The target is a CheC-like protein domain-containing protein from a Deltaproteobacteria bacterium.

Target sequence: MTTSEELFAAFGRMREIAQISAASAASAISAILGSDLHAHEPRVRAATVEEMGAGATGVIFEMEGAVQGLIALFLPPKGAESVIDLLCPGVDPNSLMAHSVLREVGNIVASRAMSSVADHLGDRITISVPILVGDSVDDAFGSLLFERRKGSAGIASEIDLCEPNGARRALLVIAPDVI

Starting binder: MRRIPRELKKVLRREFDDIQDQFEDLLESVERAVARAAGRSPARYEQFKRLAELLKEALEDYKEFKEEVLR

Predicted starting complex, target first:
């Protein structure tokens, strides 16, 4: 099936894609939140997000074109409330308005990240409408990966988006299909 | 490759070790995913179990390649 050489090539490509997207993703979320966020060095891991824990929020997109799979922005527990308190003071975090804001935050970050990758590859990447998940994010992420027509590679690139003090404000995940 | 200068060989060994470490981290994360899927998601369990087997083979091949280059 997959040879050792093919696996190393996939590993290298995933790191490259994440590295290309990292600065633009950090810039986008920094502008949205009015904060100086930095992307940490990307890592390649099993395609799960169980580390996010209960109470995390996810905004998940399907990618098509030059890169195929899922891209997602995850906010740690209380992260969605924090974003809404900042952007829409006084709005209920569970309201339809708050959900629309979170979807748009995710869309801006994912679109900026994938635009950078598309520019680098010289080919188009489109992303889907956002899927907002308000709890059980690992179960939802896993289900969406399993439902991919071409199947998931089972590995993902992870990029911590952190404040200068090291506090993580978000996690960007890029999980490609089987090639 | 037989006549790699000593100083370059040191730099190459560091680079190969770093890549090996990253691949070992990936394998560890996949093995944790196998454990969490066991008894909960048969499809995810089989997917990650197979991936872990491929990664172990890739690591063995990588280690052999590293030794050949740095001989």
């Amino acid at each position: 099936m997959t040879t050792s050489e093919e696996l190393f090539a996939a590993f290298g490509r995933m790191r490259e894609i994440a590295q290309i997207s990292a600065a633009s993703a950090a810039s986008a979320i920094s502008a949205i939140l009015g904060s100086d966020l930095h992307a940490h060095e990307p890592r390649v891991r099993a395609a799960t997000v169980e580390e996010m824990g209960a109470g995390a929020t996810g905004v998940i997109f399907e990618m098509e074109g030059a890169v195929q799979g899922l891209i997602a922005l995850f906010l740690p527990p209380k992260g969605a409330e924090s974003v809404i308190d900042l952007l829409c003071p006084g709005v209920d975090p569970n309201s339809l308005m708050a959900h629309s804001v979170l979807r748009e935050v995710g869309n801006i970050v994912a679109s900026r990240a994938m635009s950078s990758v598309a520019d680098h590859l010289g080919d188009r990447i489109t992303i889907s409408v956002p899927i907002l998940v308000g709890d059980s994010v690992d179960d939802a992420f896993g289900s969406l990966l399993f439902e991919r027509r071409k199947g998931s590679a089972g590995i993902a690139s992870e990029i911590d988006l952190c404040e200068p003090n090291g506090a993580r404000r978000a996690l960007l995940v890029i999980a490609p299909d089987v090639i | 490759m037989r006549r790699i200068p000593r100083e370059l060989k040191k730099v190459l060994r560091r680079e190969f070790d770093d890549i090996q470490d990253q691949f070992e981290d990936l394998l560890e994360s996949v093995e944790r995913a196998v454990a969490r899927a066991a008894g909960r998601s048969p499809a995810r369990y089989e997917q990650f179990k197979r991936l872990a087997e491929l990664l172990k083979e890739a690591l063995e091949d990588y280690k052999e390649f590293k030794e050949e280059v740095l001989r």

Every structure here is computed, and every statement about binding is a prediction from a modeled interface, not a measurement.

We begin with F48→M and Y62→Q, both in the binder's second helix. Predicted affinity falls sharply. F48 lies against target T48 and G154, whereas methionine touches A46 instead. Glutamine at 62 still meets target F8, but without a ring. Either lost aromatic could be responsible, and the starting design remains the incumbent.

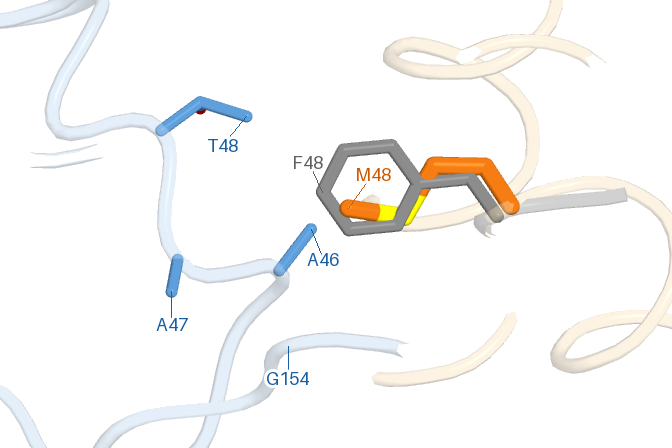
F48→M near target A46, A47, T48 and G154, with the old side chain in gray, the new one in orange and target residues in blue. The close-ups each come from a single predicted structure, whose polar contacts are dashed; only those that persist from model to model count as bonds in the text.

Next come V30→Y in the first helix and A58→T in the second, a pair expected to reduce affinity greatly. Tyrosine keeps valine's contact with target A46 and adds I155, while threonine gains a hydrogen bond to target S4. But binder L51 loses target G154 and I155, and binder F48 loses G154. Perhaps the bulky tyrosine crowds its neighbors.

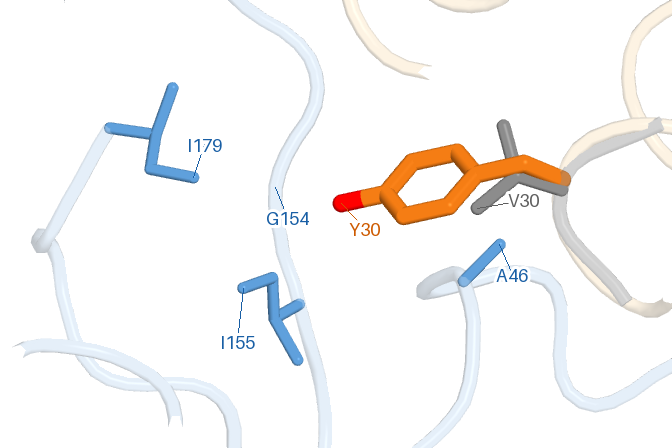
V30→Y with target A46, G154, I155 and I179.

With R50→K and Y62→F, predicted affinity holds about level. Neither arginine nor lysine at 50 engages the target consistently. Phenylalanine rests against target F8 just as tyrosine does, suggesting that the hydroxyl is dispensable. The incumbent stays.

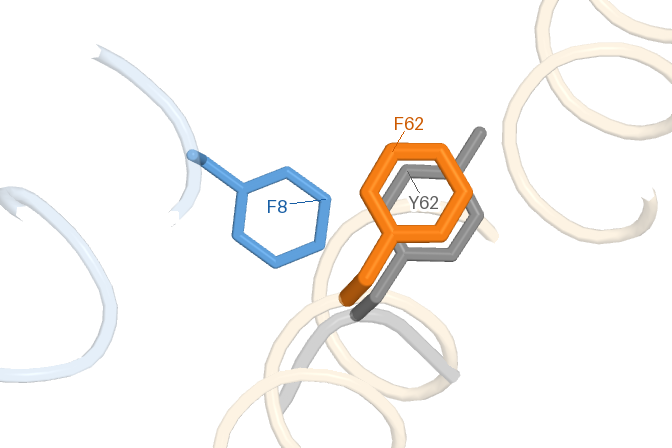
Y62→F beside target F8.

Now take L26→Y and S29→Y, in the first helix. Predicted affinity drops steeply, and the binder can no longer be placed reliably. In the incumbent, L26 sits among target F11, V44, R45 and I155, while S29 touches R45 and hydrogen-bonds to the backbone of A46. The tyrosines may not fit there, though we have no trustworthy structure to check.

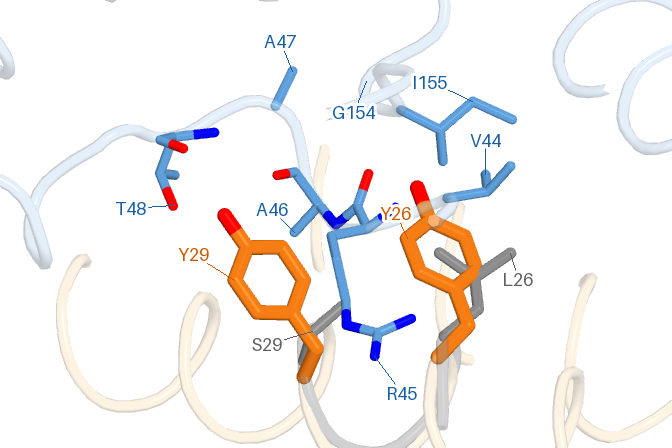
L26→Y and S29→Y laid onto the earlier design's pose, with target V44 to T48, G154 and I155.

The variant carrying R36→E and R44→K is expected to reduce affinity. Binder R36 forms a salt bridge with target E50, and glutamate puts two negative charges together instead. Lysine at 44 trades a hydrogen bond to the backbone of target A47 for a salt bridge with target D139. Repulsion at 36 is the likelier culprit, although the edits are not separated.

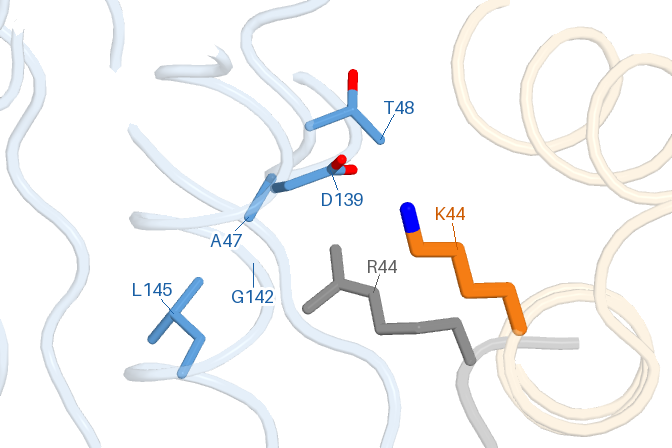
R44→K with target A47, T48, D139, G142 and L145.

For L26→N with D61→S, the predicted loss of affinity is large, and the binding pose becomes uncertain. Asparagine brings a polar amide to leucine's largely greasy site by target F11, V44 and I155. Serine replaces an aspartate that hydrogen-bonds to target S4. Burying the amide seems the costlier change, but that is an inference.

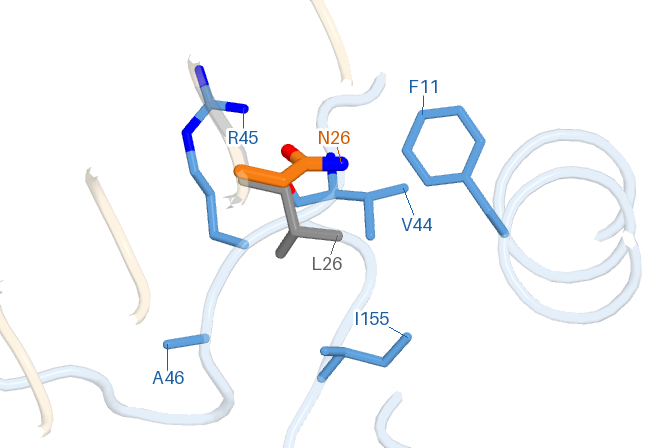
L26→N laid onto the earlier design's pose, with target F11, V44, R45, A46 and I155.

F48→M returns, this time with R50→H, and predicted affinity falls. Methionine again exchanges target T48 and G154 for A46, and binder Q47 loses its hydrogen bond to the backbone of target S152. Since position 50 stays clear of lasting contacts with either side chain, suspicion rests on the missing ring at 48.

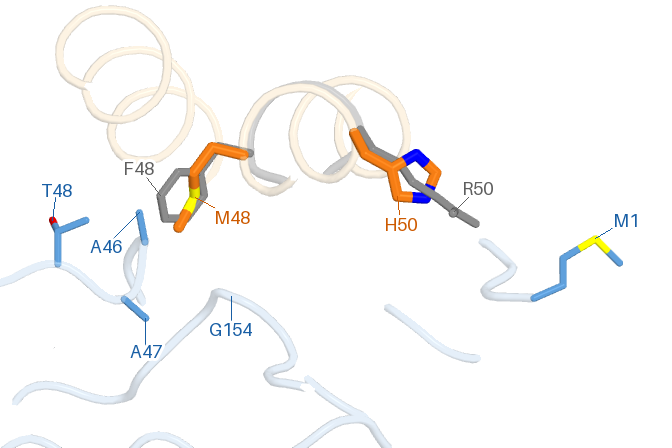
F48→M and R50→H with target M1, A46, A47, T48 and G154.

Combining V30→R with L54→S is expected to reduce affinity severely, leaving no dependable pose. A long, charged arginine replaces the compact valine against target A46, and serine replaces a leucine that only grazes target T2 and L7. Space at 30 may be limited, though serine could also destabilize its helix.

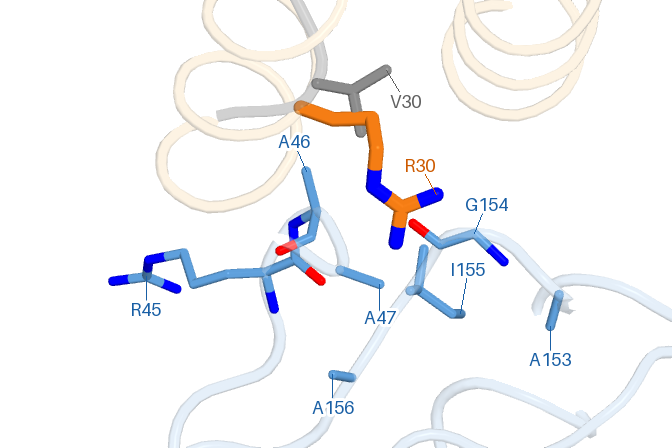
V30→R laid onto the earlier design's pose, with target R45 to A47 and A153 to A156.

Q47→A together with Y62→F leaves predicted affinity essentially unchanged. Alanine gives up glutamine's hydrogen bond to the backbone of target S152 and nestles against F146, S152 and A153. Phenylalanine again keeps target F8. The hydrogen bond appears replaceable by a close fit, but neither edit is carried forward.

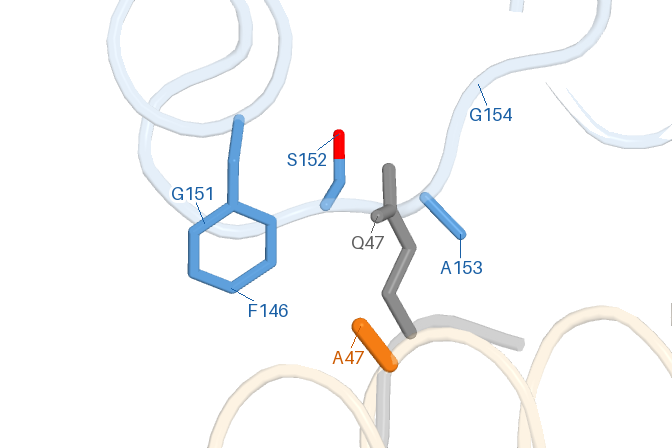
Q47→A with target F146 and G151 to G154.

Now Q47→A is paired with F48→W, and the variant is expected to enhance affinity. Alanine lies against target S152 and A153. Tryptophan keeps phenylalanine's contacts with target T48 and G154 and extends to A46 and A153. Nearby, binder R44 now hydrogen-bonds to target S143 and touches F146. The broader ring plausibly covers these small loop residues better, though it may need the room alanine leaves. Both edits enter the new incumbent.

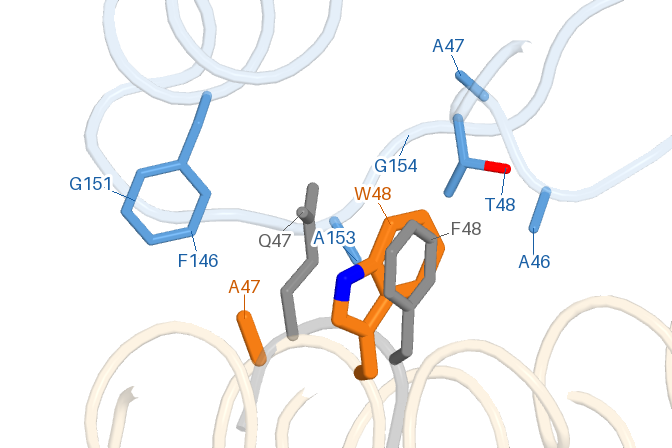
F48→W and Q47→A with target A46, A47, T48, F146, G151, A153 and G154.

On that background, F23→Y and A58→M make little difference to predicted affinity. Tyrosine keeps target F11 and adds F8. Methionine shifts position 58 from target S4 and L7 to L7 and F8. This hydrophobic face of the target's helix seems to accept both without rewarding them, so the incumbent stands.

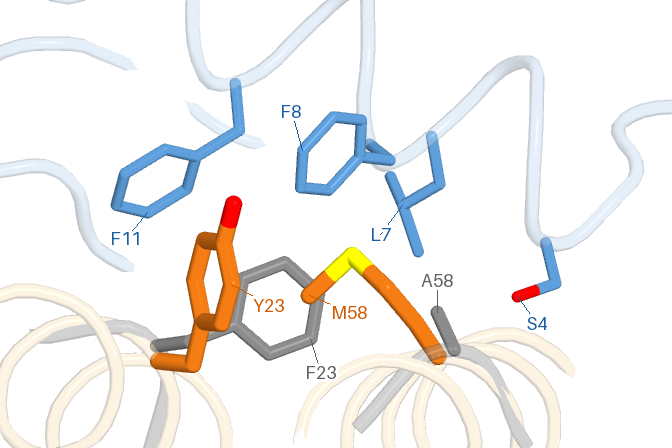
A58→M and F23→Y with target S4, L7, F8 and F11.

When we make A47→Y and W48→L, predicted affinity plunges. Tyrosine retains target S152 and A153 and adds a hydrogen bond to the latter's backbone. Leucine, however, holds none of tryptophan's contacts, and binder R44 lets go of target S143 and F146. This fits a need for a ring at 48, although bulk at 47 may contribute.

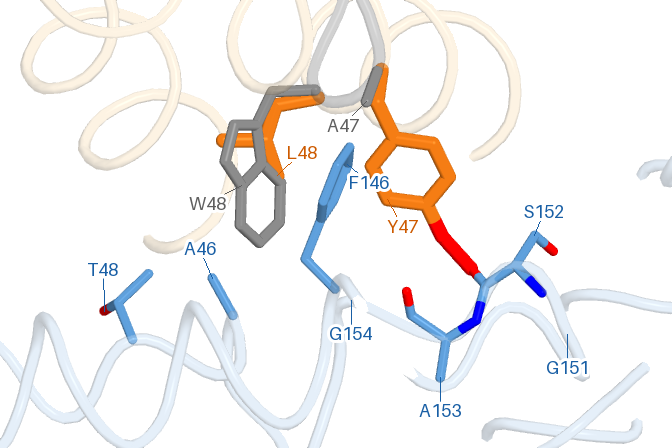
A47→Y and W48→L with target A46, T48, F146 and G151 to G154.

The edits D25→T and L51→R bring a large fall in predicted affinity. Threonine touches target R45, which aspartate only brushed. Arginine keeps leucine's contact with target A153, hydrogen-bonds to its backbone and reaches I155 and I179. Yet it also carries a positive charge toward those isoleucines and close to target R149, which probably outweighs the added contacts.

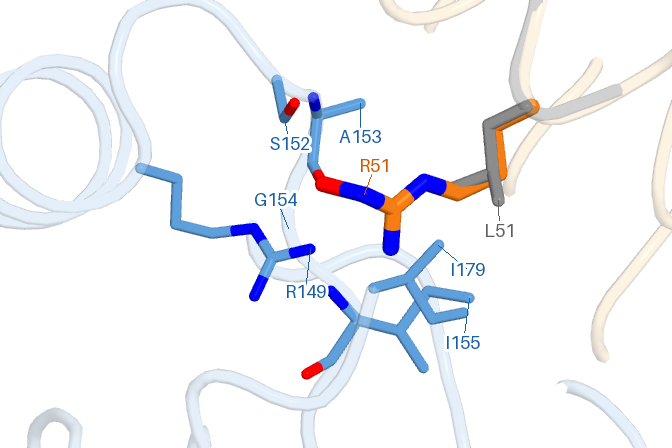
L51→R with target R149, S152 to I155, and I179.

With R44→Q and L55→A, predicted affinity rises. Glutamine stays against target F146 but loses arginine's hydrogen bond to S143, and alanine largely withdraws from target L7. Meanwhile, binder F23 and L51 both gain L7, and L51 regains target G154. The smaller side chains may let their neighbors settle closer, though the contacts at the edited positions do not explain the gain. Both edits are kept, and this becomes the incumbent.

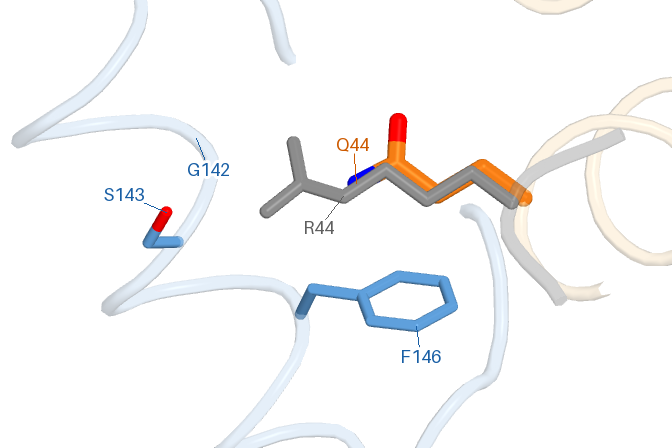
R44→Q with target G142, S143 and F146.

Consider R14→P with W48→Y, for which predicted affinity is about the same. Position 14 makes no lasting contact with the target either way. Tyrosine preserves tryptophan's contacts with target A46, T48 and A153, missing only A47. Another aromatic apparently serves here, but the incumbent keeps its place.

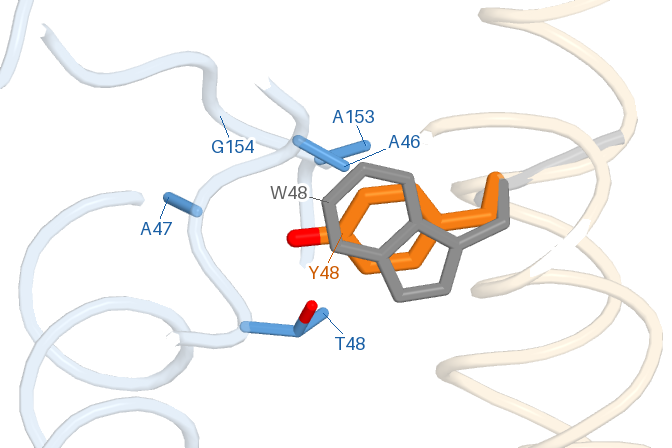
W48→Y with target A46, A47, T48, A153 and G154.

L26→F and V30→I are expected to leave affinity much as it is. Phenylalanine retains target F11, V44, R45 and I155 and adds L7, while isoleucine only skims target A46, which valine contacts fully. Position 26 can therefore hold a ring, so the earlier tyrosine variant may have suffered from its hydroxyl or from the edit at 29. Neither edit is adopted.

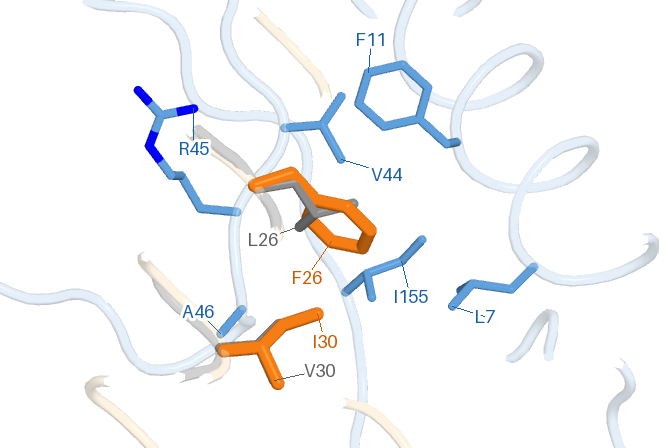
L26→F and V30→I with target L7, F11, V44, R45, A46 and I155.

The best design overall carries R44→Q, Q47→A, F48→W and L55→A. Its modeled interface is confident, and its predicted affinity exceeds that of the start.

Final binder: MRRIPRELKKVLRREFDDIQDQFEDLLESVERAVARAAGRSPAQYEAWKRLAELAKEALEDYKEFKEEVLR

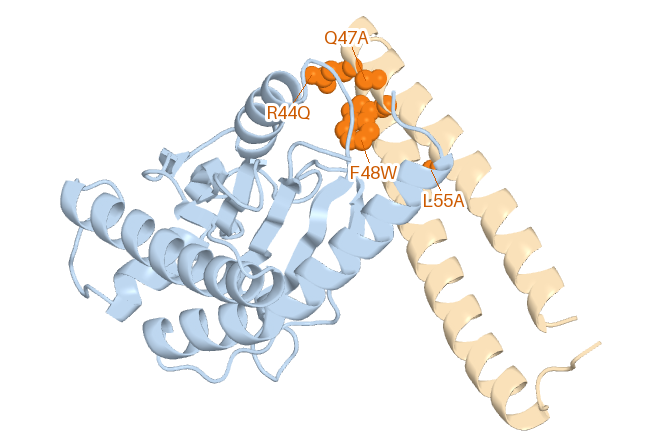
The whole final complex, with the target in pale blue, the binder in pale orange and side chains that differ from the start as orange spheres.

So what does this target want? Because the edits came in pairs, preferences at single positions remain inferences. The predictions favor a hydrophobic center, with an aromatic at binder 23 facing target F8 and F11, leucine or phenylalanine at 26 by F11, V44 and I155, and leucine at 51 by L7 and A153. They favor tryptophan or tyrosine at 48, across target A46, T48 and A153, with alanine beside it at 47. Glutamine at 44, against target F146, does well together with alanine at 55.

Around that center, they favor keeping serine at 29 and a compact hydrophobic residue at 30, both by target A46, along with arginine at 36 for target E50 and a ring at 62 for target F8. They disfavor variants with asparagine or tyrosine at 26, tyrosine at 29, tyrosine or arginine at 30, or methionine or leucine at 48. Above these particulars stands a simple rule of charge: avoid placing an acid near target E50 or a base near target R149.